# Side-chain changes in a helical minibinder against UPF0235 protein D7H89_02295

The site on the archaeal UPF0235 protein D7H89_02295 poses a problem of mixed chemistry. Its strands and loops place positively charged side chains among small polar groups and a few hydrophobic ones, and a binder has to make up for the water it displaces from the polar surface. The binder here is a 68-residue minibinder that meets the site with two helices. Every structure and binding outcome in this document comes from computation rather than experiment.

Target sequence: MPLASCIQTTFQEGVLLSIEVQPGASHTGIGTVNTWRSRLNVAVQANAERGLANRAVIDCFSHVLDLQKTSISIVAGHTSRKKTVRFENISEGDLLTLLKREAGEA

Starting binder sequence: SAEEIIQLGIKIEEKYIGIKDILDEGEEAAHHKLGDPELENAFDKATLIARKIYNKIHKILMFKLKNN

The two are predicted to dock like this:
Amino acid sequence: MPLASCIQTTFQEGVLLSIEVQPGASHTGIGTVNTWRSRLNVAVQANAERGLANRAVIDCFSHVLDLQKTSISIVAGHTSRKKTVRFENISEGDLLTLLKREAGEA
Amino acid sequence: SAEEIIQLGIKIEEKYIGIKDILDEGEEAAHHKLGDPELENAFDKATLIARKIYNKIHKILMFKLKNN
Repeated sequence: MPLASCIQTTFQEGVLLSIEVQPGASHTGIGTVNTWRSRLNVAVQANAERGLANRAVIDCFSHVLDLQKTSISIVAGHTSRKKTVRFENISEGDLLTLLKREAGEA
Repeated sequence: SAEEIIQLGIKIEEKYIGIKDILDEGEEAAHHKLGDPELENAFDKATLIARKIYNKIHKILMFKLKNN
């Protein structure tokens, strides 16, 4: 349930995921859900610099969920730790299932 | 028509994403530049409200698609 609150359906193919990025982390990975803000915590080793963190986020989701990088994009929060990620060609339910395997719920 | 409802939904989605971007920038500035947790919290609350509004509009438009 908490993880599902981070995912929103769209009017086109694809789904939106709300995240908060922790740059400069010791490890890259999908973390826990911030239930108050309905954001999935994502740690990246890349520095806070905008271009590096955004690419690291896309690479992380592509690797961890076994999804094509071209199906993953940052659509909001390009210069913020609070970002919205769009996943193409996947349903809300399928994304939720993949994320539950990798993410801890608080 | 179904096409008209979908095109309206797409436009609303684009506006919603734009609003999220503005609110996320505001929250980041409140945090890093101002160090103002009250203002930071206000932006967080505004983001949650925008999310609820979008989700409701999405539900309404999807219902109308079902009936067209």

Each mutant is made from and compared with the template, meaning the best design so far. The starting binder is the initial template.

## Ile10 to Leu

The Ile10 to Leu mutant of the binder roughly keeps its predicted affinity. Ile10, in helix 1, rests against target Gln12, and leucine retains that contact while also reaching target Phe11. The two side chains match in size and hydrophobic character, which probably makes them interchangeable here. The template keeps Ile10.

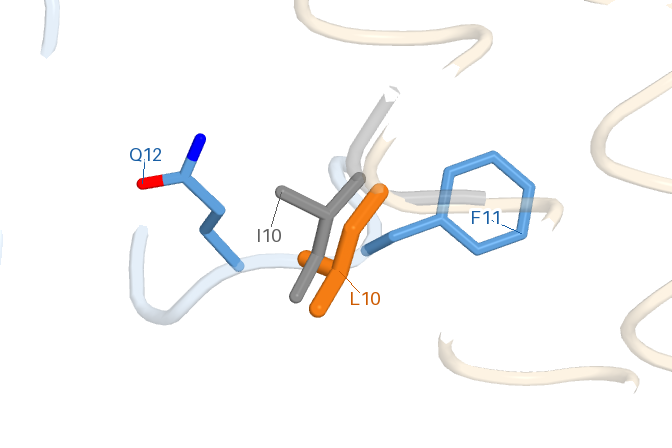
Ile10 to Leu is shown beside target Phe11 and Gln12, with the old side chain gray, the new one orange and target residues blue. Each close-up shows one of several predicted models, with close polar atoms joined by dashes; a bond that most other predictions lack is treated as absent in the text.

## Ile17 to Thr and Asn41 to His

When Ile17 to Thr and Asn41 to His are modeled together, the complex is strongly destabilized. Ile17 in helix 1 lies against target Val75, whereas the smaller, polar threonine only grazes target Leu16, Val75 and Ala76. In helix 2, His41 makes fuller contact with target Trp36 than asparagine does. Poorer coverage of the hydrophobic patch is a plausible cause, although neither change is tested alone. Both are discarded.

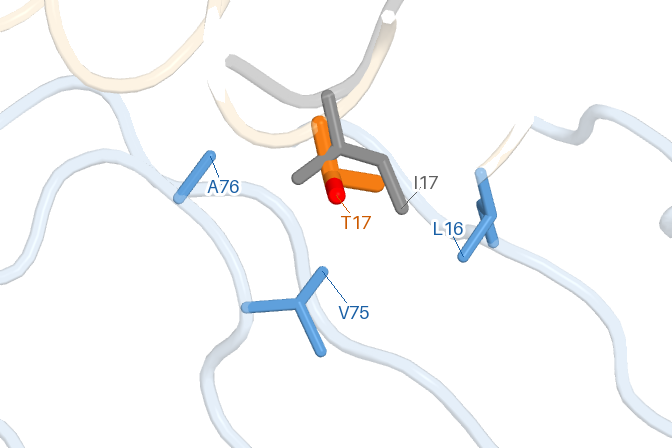
Ile17 to Thr is shown with target Leu16, Val75 and Ala76.

## Arg51 to His and Met62 to Ile

The mutant carrying Arg51 to His and Met62 to Ile, both in helix 2, registers a drop in predicted affinity. Arg51 hydrogen bonds to target Ser18 and Ser38 and to the backbone of Ser5 and Ser38. Histidine keeps the Ser5 bond and adds one to target Gln8, but loses the others. Ile62 gives up methionine's contact with target Phe11. Shorter reach at either position could be responsible, and neither change is kept.

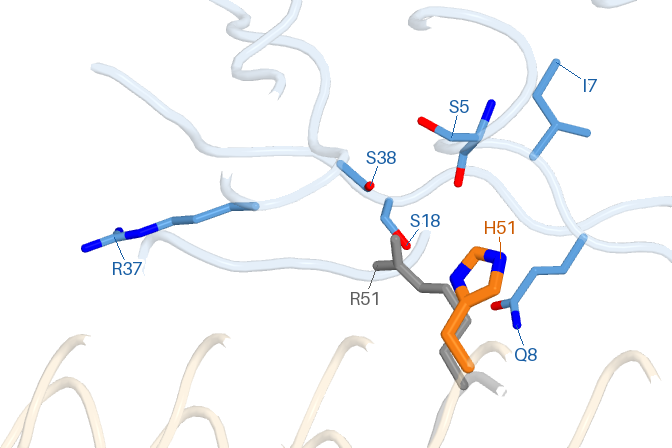
Arg51 to His is shown with target Ser5, Gln8, Ser18 and Ser38.

## Glu27 to Lys and Glu40 to Arg

Relative to the template, Glu27 to Lys with Glu40 to Arg makes a far poorer predicted binder. In the template, Glu27 in helix 1 forms a salt bridge with target Lys82, and Glu40 in helix 2 forms one with target Arg37. The mutant cannot be placed reliably on the target, so its contacts are unknown. Repulsion is a reasonable inference, since both changes point positive charge at a positive surface. The template stands.

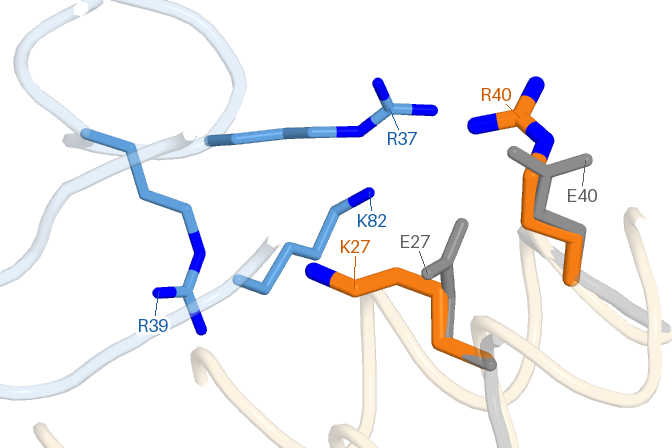
Glu27 to Lys and Glu40 to Arg are laid onto the template's pose near target Arg37, Arg39 and Lys82.

## Ile17 to Met

With Ile17 to Met, the computed affinity for the target falls sharply. No dependable binding arrangement emerges to show what replaces isoleucine's contact with target Val75. Methionine is also hydrophobic, but it is longer, unbranched and more flexible. Together with the threonine mutant, this suggests that the position needs both a nonpolar surface and a compact, branched shape. Ile17 stays.

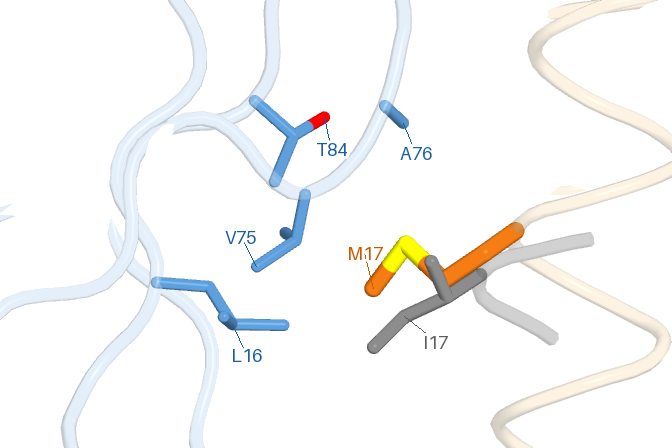
Ile17 to Met is shown with target Leu16, Val75, Ala76 and Thr84.

## His58 to Tyr

The His58 to Tyr mutant is predicted to keep about the same affinity. His58 in helix 2 hydrogen bonds to target Thr9 and the Thr10 backbone, and sits against Thr9 and Phe11. Tyrosine loses the hydrogen bonds but lies across all of these residues, so its larger ring may compensate through packing. The change is not adopted.

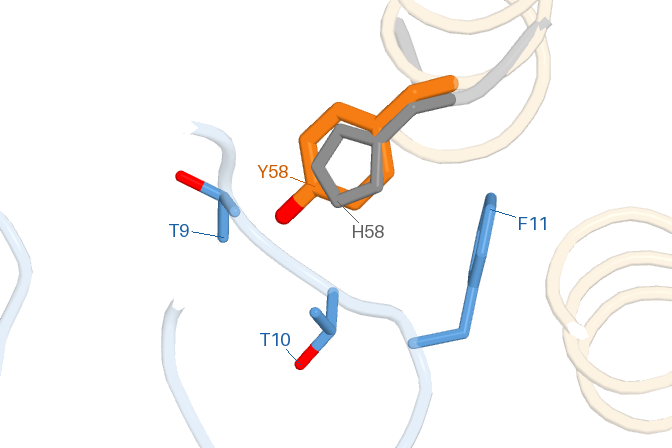
His58 to Tyr is shown with target Thr9, Thr10 and Phe11.

## Glu25 to Lys and Leu48 to Pro

Modeling Glu25 to Lys with Leu48 to Pro greatly destabilizes the complex. Both original residues are peripheral: Glu25 brushes target Thr79, and Leu48 skims target Trp36, Arg37 and Ser38. The mutant's position on the target is uncertain. Proline lacks the backbone amide hydrogen that a helix relies on and may distort helix 2, while lysine in helix 1 adds positive charge near a basic site. The effects cannot be separated, and both changes are dropped.

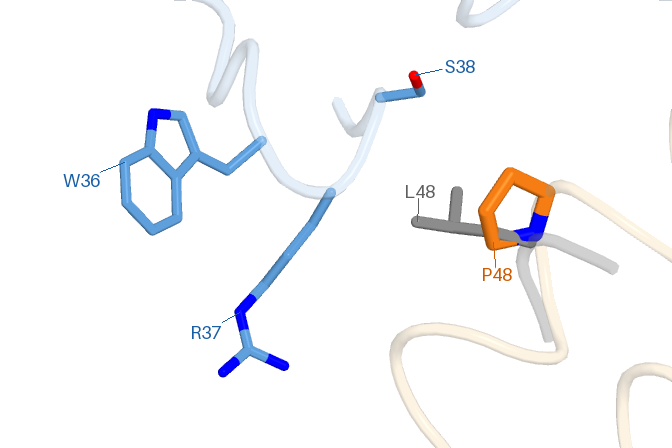
Leu48 to Pro is shown with target Trp36, Arg37 and Ser38.

## Asn55 to Thr

For Asn55 to Thr, predicted affinity is down. Asn55 in helix 2 hydrogen bonds to target Gln8, which threonine hardly reaches. Threonine is polar too, but its hydroxyl sits closer to the backbone and probably cannot stand in for the amide. The template retains Asn55.

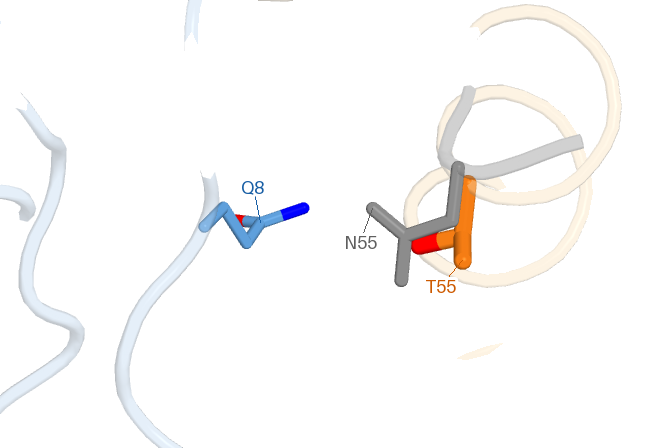
Asn55 to Thr is shown with target Gln8.

## Arg51 to Lys

Relative to the template, Arg51 to Lys gives a roughly equivalent predicted binder. Lysine preserves the hydrogen bond to the target Ser5 backbone and the packing against Gln8, but not the bonds to Ser18 and Ser38. Those bonds therefore appear dispensable. The earlier His51 mutant may instead have suffered from losing a long, positive side chain, or from its accompanying change at position 62. Arg51 remains.

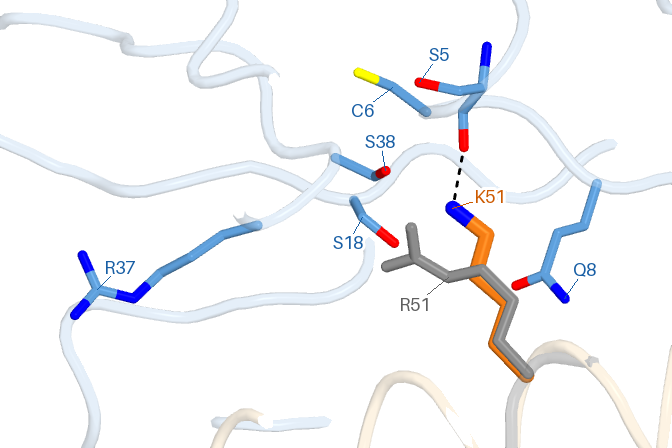
Arg51 to Lys is shown with target Ser5, Gln8, Ser18 and Ser38.

## Tyr16 to Phe and His58 to Tyr

With Tyr16 to Phe and His58 to Tyr, the expected affinity falls. Tyr16 in helix 1 touches target Gln8 and hydrogen bonds to it, while phenylalanine, lacking the hydroxyl, holds no lasting contact. Tyr58 again trades histidine's hydrogen bonds for packing alone, here on target Thr9 and Phe11. Because His58 to Tyr is neutral by itself, the missing hydroxyl at position 16 is the likelier cause. Neither change is carried forward.

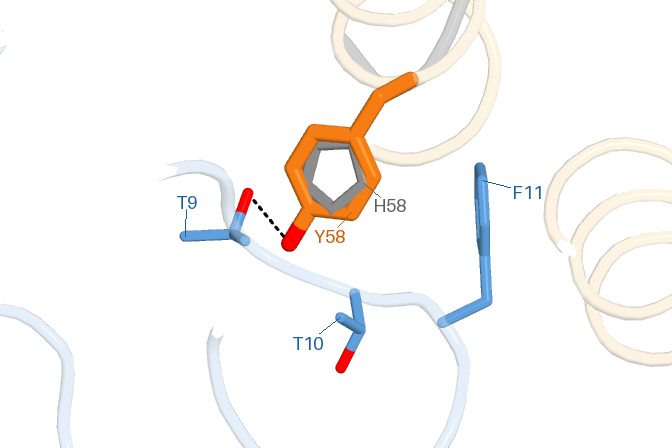
His58 to Tyr in this double mutant is shown with target Thr9, Thr10 and Phe11.

## Asp21 to Tyr and Asp44 to Gln

The mutant combining Asp21 to Tyr and Asp44 to Gln loses predicted affinity. Asp21 in helix 1 contacts target Ala76 and hydrogen bonds to the Gly77 backbone, whereas tyrosine merely leans on Gly77. In helix 2, Gln44 still touches target Arg37 but cannot form aspartate's salt bridge. Binder Arg51 also loses some hydrogen bonding. Removing either carboxylate could account for the decline, and the template is unchanged.

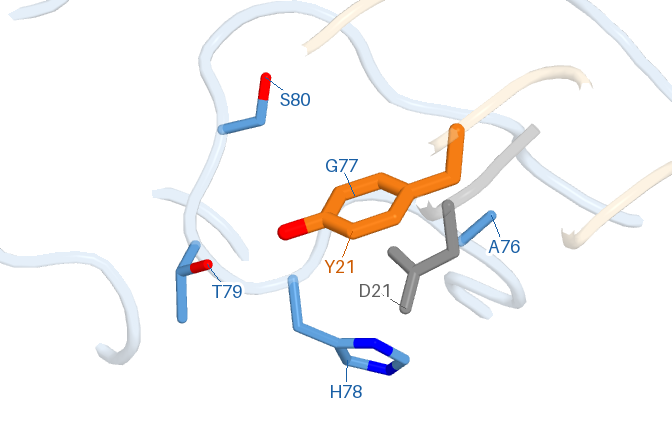
Asp21 to Tyr is shown with the target segment from Ala76 to Ser80.

## Asn55 to Ile and His58 to Asn

When Asn55 to Ile and His58 to Asn are modeled, the complex is severely destabilized. The mutant has no trustworthy bound structure, so any explanation rests on the template's contacts. Isoleucine cannot reproduce the hydrogen bond to target Gln8, and asparagine offers no ring to lay against target Thr9 and Phe11. Weakening adjacent turns of helix 2 may compound the cost. Both changes are rejected.

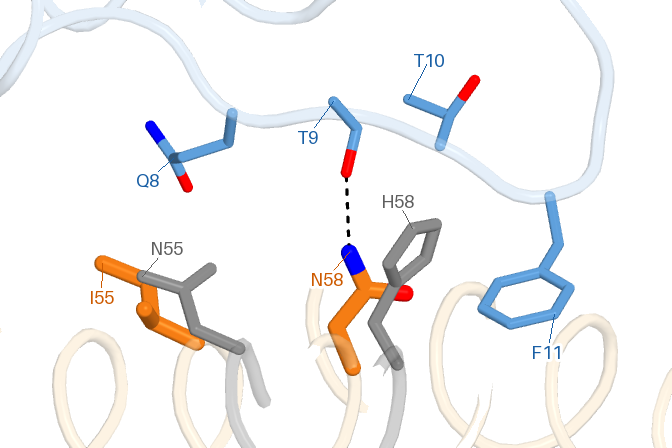
Asn55 to Ile and His58 to Asn are shown with target Gln8, Thr9, Thr10 and Phe11.

## Lys20 to Val

Lys20 to Val registers a large rise in predicted affinity. Lys20 in helix 1 hydrogen bonds to target Ser18 and Thr84, while valine makes only glancing contact with Ala76 and Thr84. Elsewhere, binder Asn41 gains a hydrogen bond to target Arg37, and binder Arg51 exchanges its bond to the target Ser5 backbone for one to the Arg37 backbone.

Valine's own contacts do not explain the gain. Lys20 lies near target Arg39 in several earlier mutants, so removing it may relieve repulsion and avoid the cost of partly burying a charge. This mutant becomes the template.

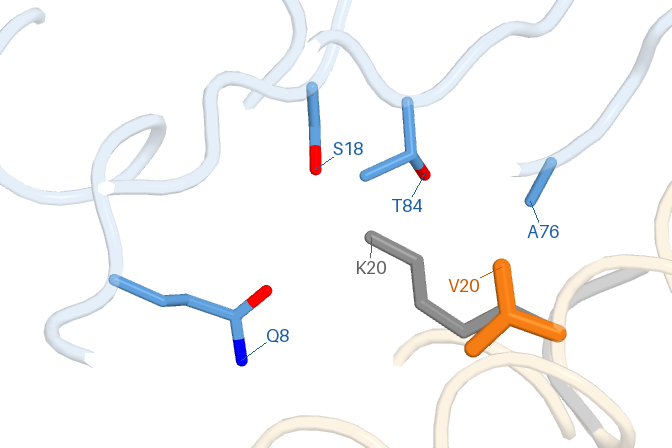
Lys20 to Val is shown with target Gln8, Ser18, Ala76 and Thr84.

## His58 to Tyr in the Val20 template

Relative to the new template, His58 to Tyr yields a binder predicted to be about equivalent. Tyrosine keeps histidine's packing against target Thr9, Thr10 and Phe11 without its hydrogen bonds, and binder His31 gains contact with target Arg81. The repeated result suggests that either ring can serve here. His58 is retained.

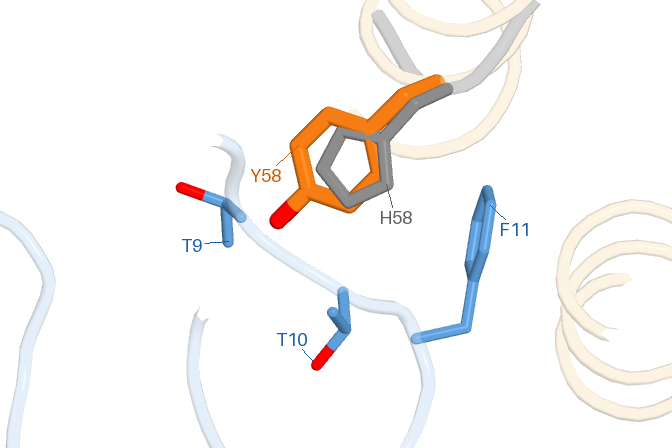
His58 to Tyr in the Val20 template is shown with target Thr9, Thr10 and Phe11.

## Glu27 to Ser and His32 to Lys

With Glu27 to Ser and His32 to Lys, both in helix 1, the computed affinity rises. Ser27 replaces the salt bridge to target Lys82 with a hydrogen bond, and binder Glu40 now pairs with that lysine. His32 only brushes target Arg81, and Lys32 has no persistent partner. Binder His31 and Lys45 settle against target Arg81 and Trp36, respectively, while binder Tyr54 loses its bond to the target Thr9 backbone. The smaller serine may let neighboring groups rearrange favorably, but neither change is isolated. Both enter the template.

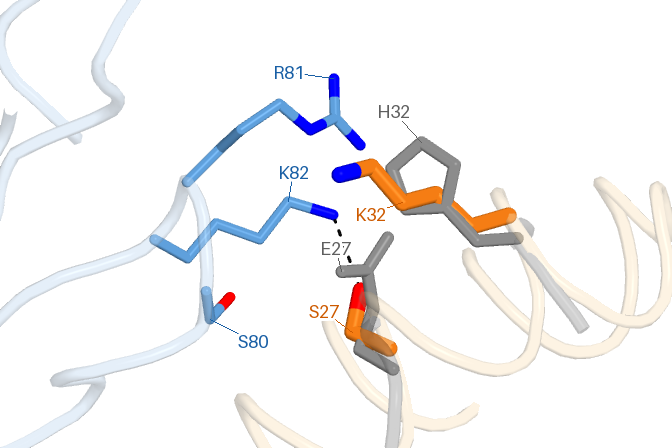
Glu27 to Ser and His32 to Lys are shown with target Ser80, Arg81 and Lys82.

## Asn41 to Asp

The Asn41 to Asp mutant essentially keeps its predicted affinity. Asn41 in helix 2 contacts target Trp36 and hydrogen bonds to Arg37. Aspartate forms a salt bridge with Arg37 but gives up the Trp36 contact. The exchange may simply balance out, especially as exposed salt bridges compete with water. The template keeps Asn41.

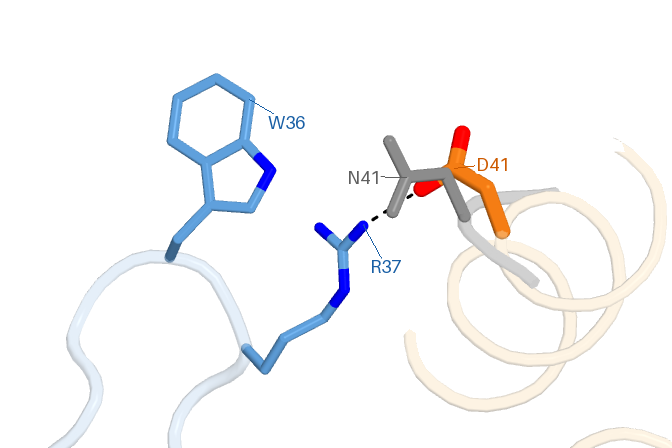
Asn41 to Asp is shown with target Trp36 and Arg37.

## Asp21 to Leu

When Asp21 to Leu is modeled, the complex is destabilized. Leucine cannot make aspartate's hydrogen bond to the target Gly77 backbone and scarcely meets Ala76. Nearby, the backbone of binder Asp24 loses its bond to target Ser80. The Tyr21 mutant also lacks the Gly77 bond, so both results fit a need for a short hydrogen-bond acceptor. Asp21 stays.

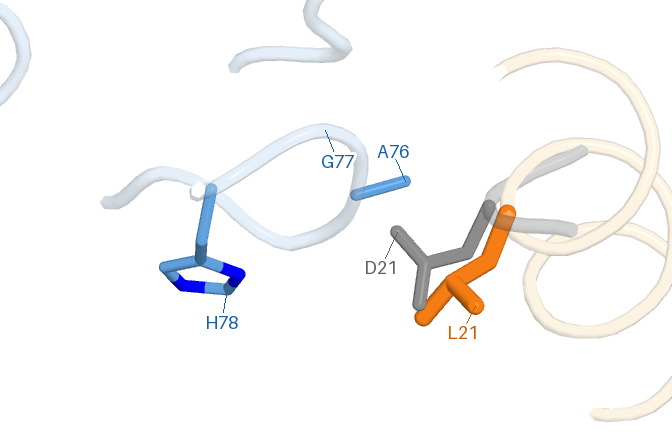
Asp21 to Leu is shown with target Ala76, Gly77 and His78.

## Ile6 to Leu and Asp24 to Ser

For Ile6 to Leu with Asp24 to Ser, both in helix 1, predicted affinity is up. Ile6 has no stable contact, and leucine only just reaches target Phe11. Ser24 gives up aspartate's salt bridge with target Arg39 and its packing against Lys82. It keeps the bond from its own backbone to target Ser80 and adds one to the Lys82 backbone. A small hydroxyl side chain may fit here at a lower dehydration cost than a carboxylate, though a contribution from Leu6 cannot be excluded. Both changes are adopted.

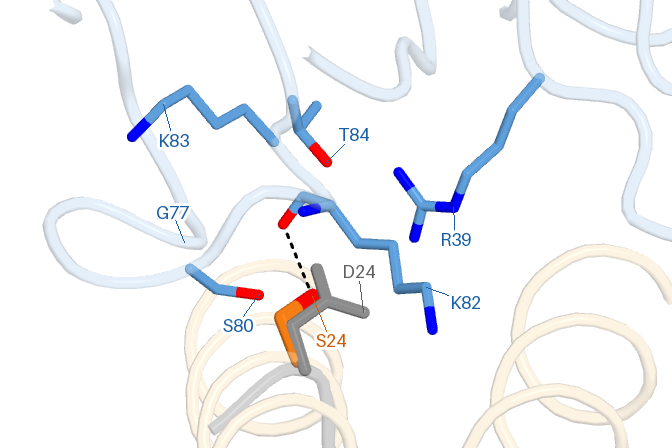
Asp24 to Ser is shown with target Arg39, Ser80, Lys82 and their neighbors.

## The resulting design and the site's preferences

The best design overall carries Ile6 to Leu, Lys20 to Val, Asp24 to Ser, Glu27 to Ser and His32 to Lys. It is predicted to bind far better than the starting binder, and its interface is modeled with confidence.

Final binder sequence: SAEEILQLGIKIEEKYIGIVDILSEGSEAAHKKLGDPELENAFDKATLIARKIYNKIHKILMFKLKNN

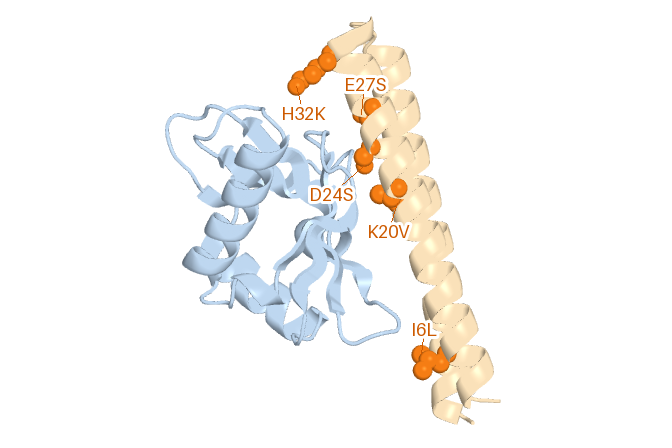
The whole complex is shown with the target pale blue, the binder pale orange and the side chains that differ from the start as orange spheres.

On helix 1, the predictions favor isoleucine at position 17 against target Val75 and a short acceptor, Asp21, for the target Gly77 backbone. They strongly prefer neutral valine to lysine at position 20. Serines at 24 and 27 appear to suit the region around target Lys82, although each is tested only alongside another change.

Target Gln8 is best served by hydrogen bonds from both helices, through binder Tyr16 and Asn55, with a long, positive side chain at position 51 packed beside it. A histidine or tyrosine ring at position 58 covers target Thr9 to Phe11, and binder Tyr54, Leu61 and Met62 also surround Phe11. Binder Glu13, Glu28, Glu40 and Asp44 form salt bridges with the target's basic residues, but their individual contributions are untested.

The predictions argue against methionine or threonine at position 17, removing the hydrogen-bonding groups at 16 and 21, and replacing the amide at 55. On the evidence of paired changes, they also disfavor proline within helix 2 and reversing the charges that face the basic residues. Salt bridges are not always rewarded, however, and this positively charged site appears to favor a mixture of acidic and small neutral side chains.